Substitutions in a nanobody against a Bradyrhizobium YkuD domain-containing protein

The target is a YkuD domain-containing protein from Bradyrhizobium: MRVTLGSTLFALAASGFLYMIPQEAPDPRIRQSFRLWQGHAYVVVVKYPIGKLKSARLYENGKALGPPNSDPQDISLKGSGLYKLYRQSDETTPILMFSTSDNTDPNTNGRKYRLE

The starting binder is a nanobody, numbered sequentially and not by an antibody scheme: EVQLVESGGGVVQPGGSLRLSCAASGFTSSNNVDHWVRQAPGKGPEWVSSIFIADGTTLYADSVKGRFTISRDNSKNTLYLQMNSLRPEDTALYYCARTVPRKTSGGGPPRYKIYSSQGTLVTVSS

This is the structural model for those sequences.
């Protein structure tokens, strides 16, 4: 009798625990420093689901940048908000390569960047 | 004086492998980015791969991802490109390059300088 009650309470507690813990969404704001790659292109390691890289949306102060999935040489030479996310062969954490909307340095332009 | 000297090019059959090397000398900073770039006959330069020297972060062009591996031996100050599963379209002059951030002049835009080697020919043919 008491063993059955203990098992039932554990199952309910485990379900509530999982609901409360894994449901928190990651912080979409990029808080790391940006590293110059080449030209207008900067890179940063981001926390983003590997399976959703092609649907990722990058925002600068709430304004969508893009087009997404741009060629790295275009991001470097043309800039103007072009970006792409990379999955590294040896890493599970993706890398964002991007340019700001006006080709400023994202470390010093005072803008907030979010990846949703 | 700064130098980048590459080696390891040659002729290989489709599906074969080659390893390119690029020895660096005269550089004093460790926050550089090293690149492999290739130029096929009659075409412009194509970026292949990069590695950030400080932490080893790597990037690959989609055309080579899964087949090529960029690496460094810091004790030899040498950059490598391991090229596997080579295809005829990989035929090109391959050279290494290094992007070196320069100090800002007090609030100006960030600056950098690019150094490059002369290149080594890779031919993939039956």
């Amino acid at each position: 009798m008491r063993v059955t009650l203990g098992s039932t309470l554990f199952a309910l507690a485990a379900s509530g625990f999982l609901y409360m813990i894994p449901q928190e969404a990651p912080d979409p704001r990029i808080r790391q420093s940006f590293r110059l790659w080449q030209g207008h292109a900067y890179v940063v390691v981001v926390k983003y689901p590997i399976g959703k890289l092609k649907s990722a949306r990058l925002y600068e102060n709430g304004k969508a940048l893009g087009p997404p999935n741009s060629d790295p040489q275009d991001i470097s030479l043309k800039g103007s908000g072009l970006y792409k996310l990379y999955r590294q062969s040896d890493e599970t954490t993706p890398i964002l390569m991007f340019s700001t909307s006006d080709n400023t340095d994202p470390n010093t332009n005072g803008r907030k960047y979010r990846l949703e | 004086e700064v130098q980048l000297v590459e080696s390891g090019g040659g002729v290989v059959q489709p599906g074969g492998s080659l390893r390119l090397s690029c020895a660096a000398s005269g550089f004093t900073s460790s926050n550089n980015v090293d690149h492999w770039v290739r130029q096929a006959p009659g075409k412009g330069p194509e970026w292949v791969s990069s590695i950030f020297i400080a932490d080893g972060t790597t990037l690959y062009a989609d055309s080579v991802k899964g087949r090529f591996t960029i690496s460094r031996d810091n004790s030899k100050n040498t950059l490598y490109l391991q090229m596997n599963s080579l295809r005829p379209e990989d035929t090109a002059l391959y050279y290494c390059a290094r992007t070196v951030p320069r100090k800002t002049s007090g609030g100006g835009p960030p600056r950098y300088k690019i150094y490059s080697s002369q290149g080594t020919l890779v031919t993939v043919s039956s």

All structures and binding effects here are computed predictions, not measurements.

Our calculations indicate that the first binder substitution, H35M, disfavors complex formation. The histidine rests against target W37, and with methionine the nanobody cannot be placed on the target with confidence. A flexible chain may be a poor substitute for a flat ring beside that indole, but there are no reliable new contacts to inspect. The starting design remains the running best.

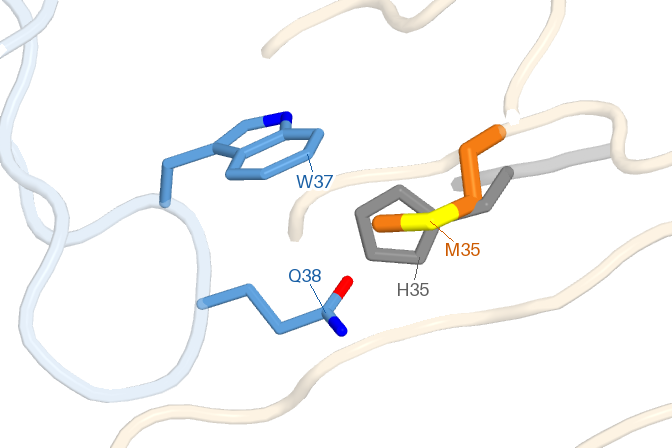
H35M beside target W37 and Q38, with the old side chain in gray, the new one in orange and target residues in blue. The close-ups each come from a single predicted structure, whose polar contacts are dashed; a bond that most other predictions lack is treated as absent in the text.

Introducing P110M leaves the predicted affinity about where it was. The proline only grazes target Y42 and D105, whereas methionine reaches far enough to lie against target L36 and Y42. The added packing may be offset by the cost of ordering a flexible residue in place of a rigid one. P110 stays.

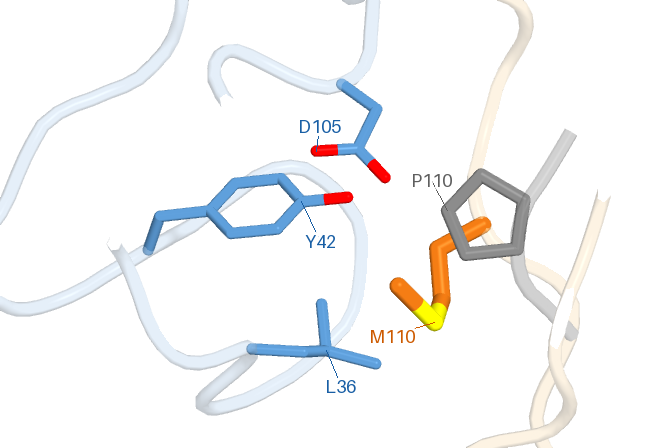
P110M with target L36, Y42 and D105.

Computationally, the T57S variant binds less favorably than the running best. Threonine sits against target I95, while serine loses that contact and merely brushes target R35. Both carry a hydroxyl, so the missing methyl group is the likely cause, suggesting that this spot rewards nonpolar surface. Serine is not kept.

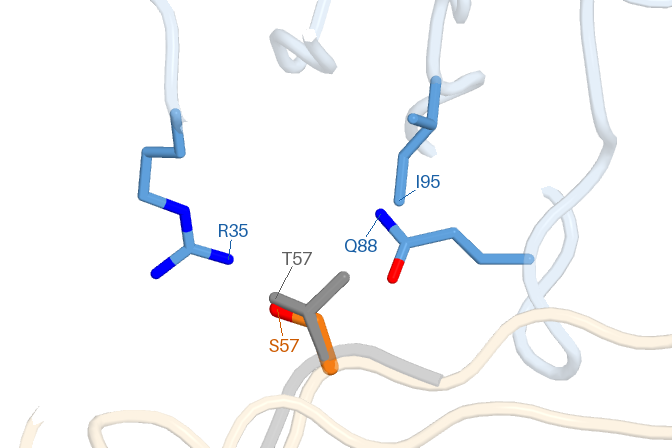
T57S with target R35, Q88 and I95.

At the same position, T57L is calculated to favor complex formation. Leucine retains the contact with target I95 and extends to target V45, and nearby binder L59 now settles against target W37. A longer aliphatic side chain appears to cover this hydrophobic stretch of strand surface more fully, with no hydroxyl to bury. The T57L variant becomes the running best.

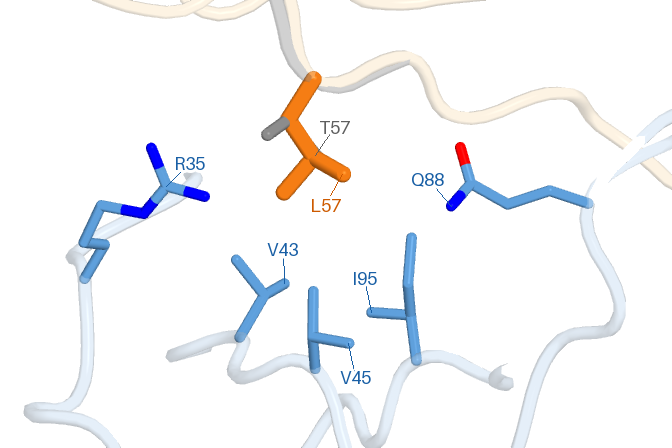
T57L with target V43, V45 and I95, the old binder laid onto the new pose.

Introducing F52L/Y112R sharply lowers the predicted affinity. Binder F52 lies across target R35, W37 and V43, and leucine keeps R35 and V43 but loses the tryptophan. Binder Y112 contacts target L36 and G39 and hydrogen bonds to the G39 backbone, whereas arginine retains only L36. The nanobody also shifts, and its L59 comes away from target W37. Losing either aromatic ring could be costly, and the blame cannot be divided. Both substitutions are dropped.

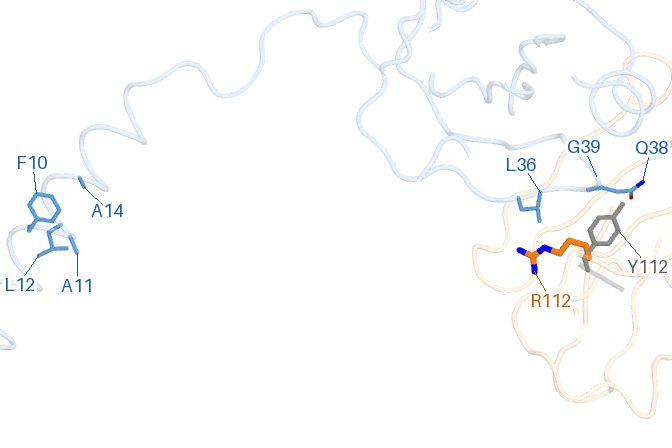
Y112R with nearby target residues, including L36, Q38 and G39.

The variant carrying K113N/I114V is modelled to bind comparably to the running best. Neither lysine nor asparagine at 113 engages the target consistently, and shortening I114 removes only a glancing contact with target Q38. A hydrogen bond appears between the backbone of binder T58 and target Q88, without a net benefit. These positions seem peripheral, and the pair is not carried forward.

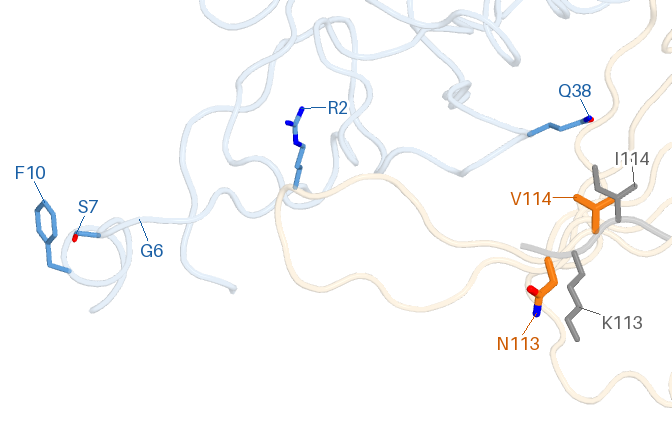
K113N/I114V with target R2, G6, S7, F10 and Q38.

Our calculations indicate that L57V/R102E disfavors the complex. Where leucine fits against target V45 and I95, valine only skims target R35, Q88 and I95. The binder repositions, bringing its P110 against target D105 but breaking the backbone hydrogen bond from its W47 to target Q73. Residue 102 has no lasting contact in either form, so valine's shorter reach is the more obvious explanation, though the charge reversal may contribute. The running best is unchanged.

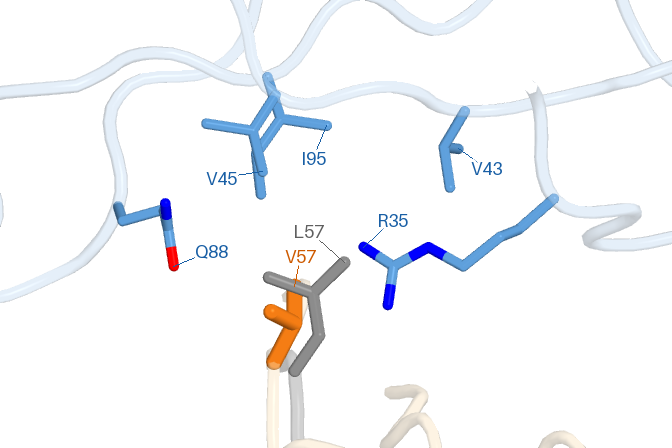
L57V with target R35, V45, Q88 and I95.

With L57A/S105L, the predicted affinity falls steeply. Alanine gives up target V45 and I95 for a faint touch on target R35, and binder L59 again loses target W37. Residue 105 makes no stable contact as serine or leucine, and a new hydrogen bond from binder T104 to target D105 does not make up the loss. This fits a need for hydrophobic bulk at 57, although the variant does not isolate it. Neither substitution is retained.

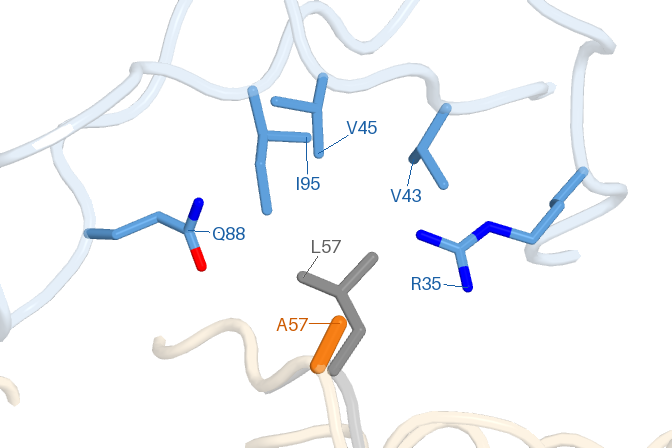
L57A with target R35, V45 and I95.

Computationally, the T99F binder performs about as well as the running best. Threonine lies at the fringe of target W37 and Q38, while phenylalanine presses on Q38 and the binding pose moves. Making room for the ring may cost as much as the new contact provides, and T99 is left in place.

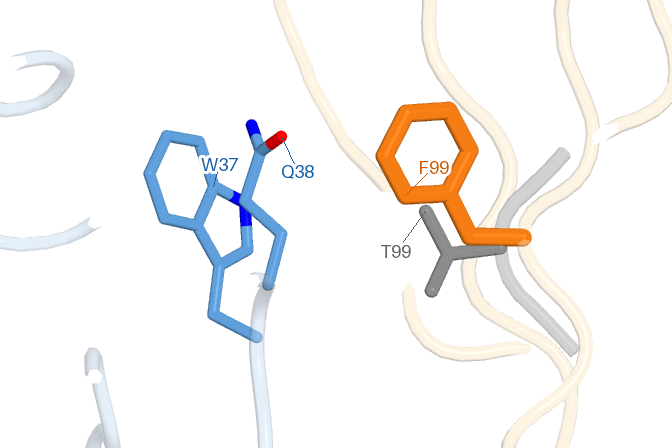
T99F with target W37 and Q38.

The calculations show F52M/P110S working against complex formation. Methionine at 52 holds on to target W37 and V43 but loses target R35, whose guanidinium group is a natural partner for an aromatic ring. Serine at 110 turns a marginal contact with target Y42 into close packing and a hydrogen bond. Binder T104 also gains a hydrogen bond to target D105, and the backbones of binder G107 and target T108 pair up. Losing the ring at 52 may outweigh these gains, though losing proline's rigidity could matter too. The pair is set aside.

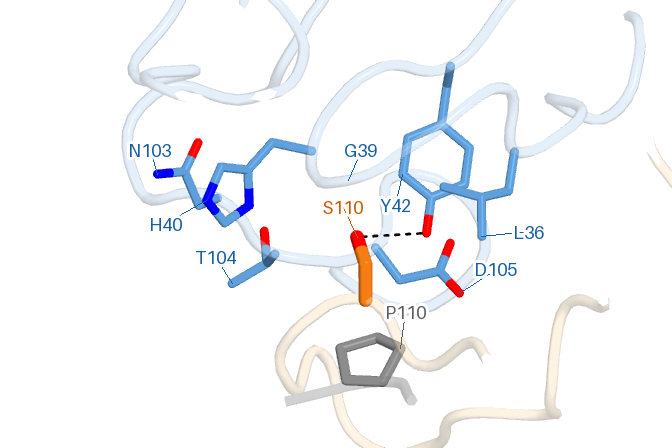
P110S with surrounding target residues, including L36, H40, Y42 and D105.

Introducing R102T has essentially no effect on the predicted affinity. Neither side chain makes a persistent contact with the target, so the arginine seems dispensable. That points further toward valine as the problem in L57V/R102E, although a neutral threonine does not test a negative charge. The running best still carries only T57L.

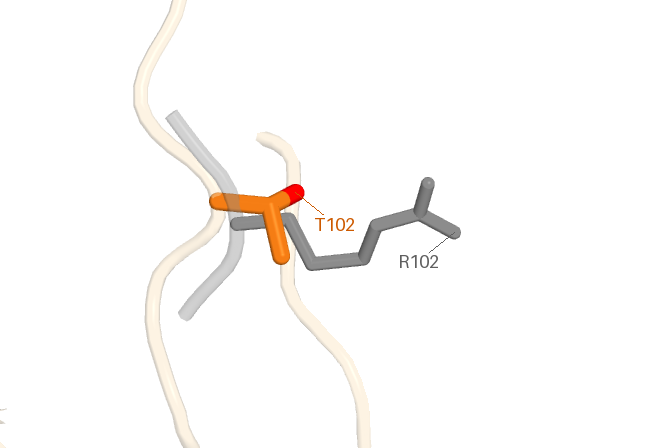
R102T, with no target residue close enough to be drawn.

The D55F variant is computed to bind far less favorably than the running best. Aspartate forms a salt bridge with target R35, and phenylalanine can lie against that arginine but cannot balance its charge. Binder W47 also loses its backbone hydrogen bond to target Q73, and binder P101 parts from target L36. Packing alone appears to be a poor replacement for the charge pair, so D55 stays.

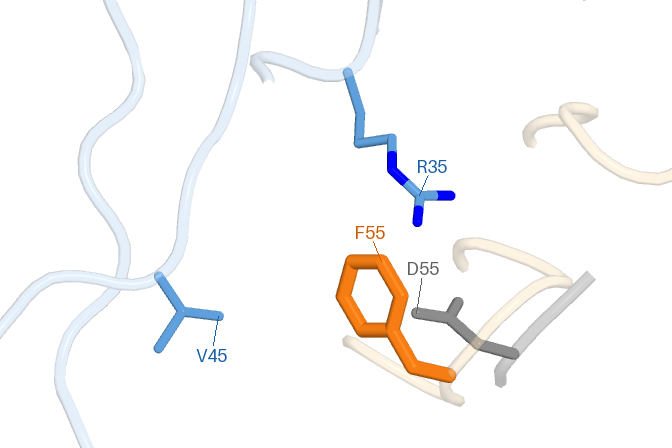
D55F with target R35 and V45.

Our calculations indicate that L57N strongly disfavors complex formation. Asparagine loses target V45 and I95 without finding another steady partner, and binder L59 leaves target W37. Because asparagine is close to leucine in size, this single substitution suggests that bulk is not enough. An amide would have to shed water against a surface that offers little hydrogen bonding in return. Leucine is retained.

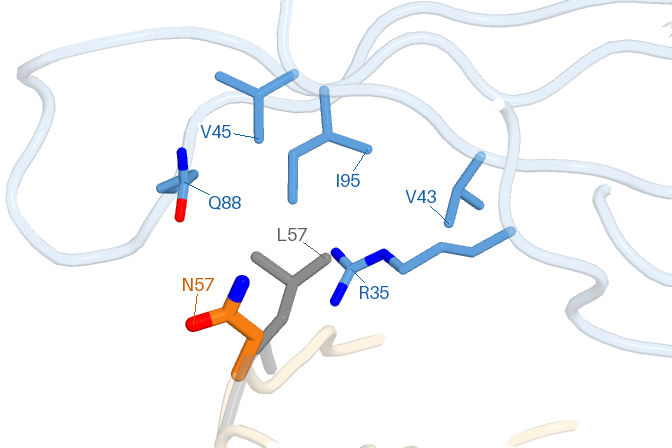
L57N with target V43, V45 and I95.

Introducing N32D/T104S raises the predicted affinity. Neither position has a consistent target contact before or after, so the contacts do not explain the gain. The added negative charge or a change in loop preferences could be involved, but neither substitution can be credited alone. Both join T57L in the new running best.

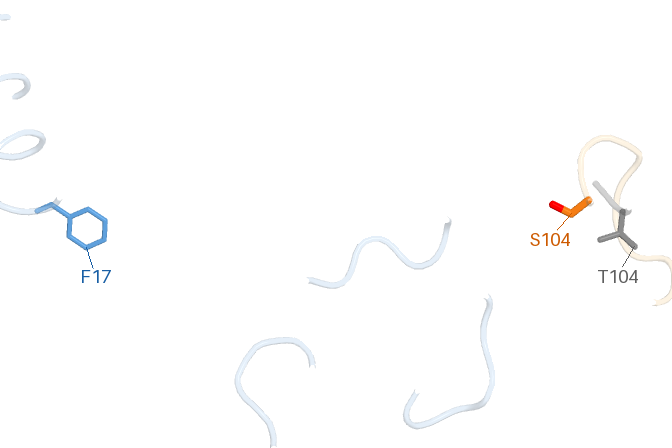
T104S with target F17.

Computationally, V33I/F52W binds on a par with this running best. Isoleucine at 33, like valine, only just reaches target L36 and W37. Tryptophan at 52 preserves the packing against target R35, W37 and V43 and adds a hydrogen bond to the target L36 backbone. Elsewhere, binder K65 gains target R87 and Q88, but binder W47 loses its packing and hydrogen bond with target Q73, and binder L59 loses target W37. The larger aromatic seems tolerated, with gains and losses roughly cancelling. The pair is not adopted.

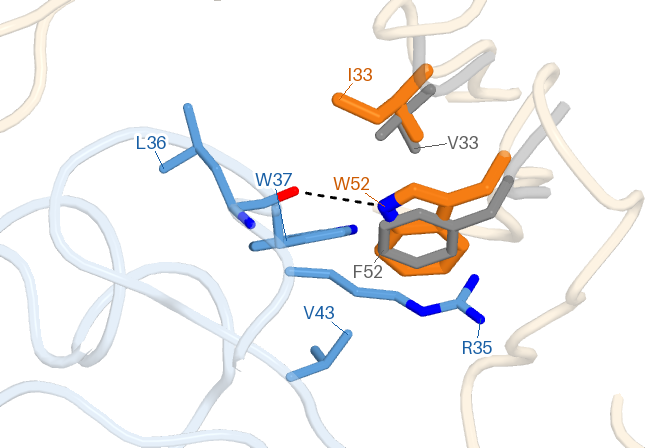
V33I/F52W with target R35, L36, W37 and V43.

F52Y/L59W is calculated to disfavor the complex by a wide margin. In the running best, F52 covers target R35, W37 and V43, while L59 meets target W37, Y86 and I95. The variant has no dependable docked arrangement, so its contacts cannot be read. Enlarging two side chains that share the same target tryptophan may overcrowd the site, but either change could be responsible. Both are discarded.

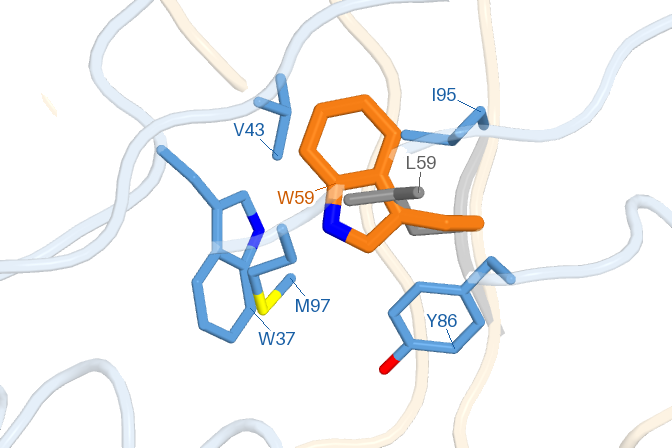
L59W with target W37, Y86, I95 and M97, the variant laid onto the earlier design's pose.

Introducing G106P increases the predicted affinity. Glycine has no stable contact, and proline itself only brushes target T108. The larger changes are around it: binder S104 hydrogen bonds to target D105, and binder G107 forms a backbone-to-backbone hydrogen bond with target T108. Farther away, binder H35 gains contact with target Q38. Proline restricts the backbone and may hold this loop in a shape that suits the facing target loop. G106P is carried forward.

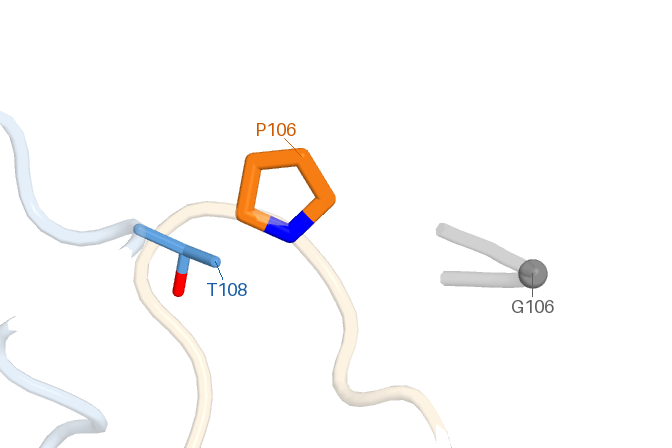
G106P with target T108, the old binder laid onto the new pose.

The best design overall is N32D/T57L/T104S/G106P, which has a confidently modelled interface and is predicted to bind far better than the start: EVQLVESGGGVVQPGGSLRLSCAASGFTSSNDVDHWVRQAPGKGPEWVSSIFIADGLTLYADSVKGRFTISRDNSKNTLYLQMNSLRPEDTALYYCARTVPRKSSPGGPPRYKIYSSQGTLVTVSS

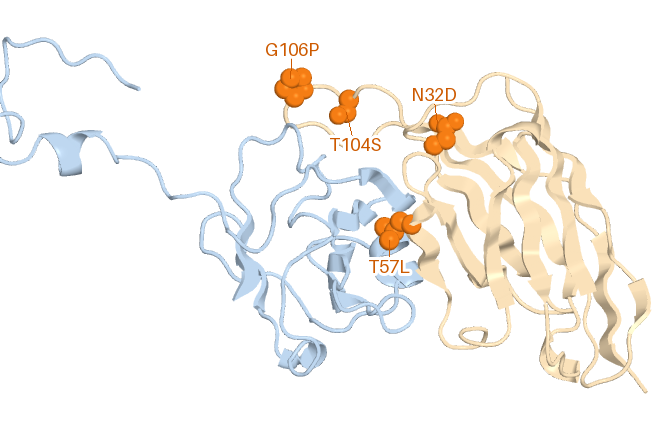
The whole final complex, with the target in pale blue, the binder in pale orange and the side chains that differ from the start as orange spheres.

The predictions favor a binder that closely surrounds target W37, here with V33, H35, W47, S50, F52 and L59, with S50 also supplying a hydrogen bond. Histidine is preferred to methionine at 35. Position 52 appears to suit phenylalanine or tryptophan, which span target R35, W37 and V43, although every change there comes with a second substitution. The clearest preferences are for aspartate at 55, paired with target R35, and a hydrophobic side chain with leucine's reach at 57, against target I95.

Around that center, the favored model has binder W47 against target P72 and Q73, binder K65 hydrogen bonded to the target R87 backbone, and binder P101, P110 and Y112 gathered on target L36. Proline is favored at binder 106, in a loop where S104, G107 and G108 hydrogen bond to target D105 or T108, while D32 and S104 are supported only as a pair. The predictions argue against short or polar residues at 57, trading the charge at 55 for a ring, removing the aromatics at 52 and 112 together, and enlarging 52 and 59 together. Extra packing from a larger side chain at 99 or 110 brings no predicted gain.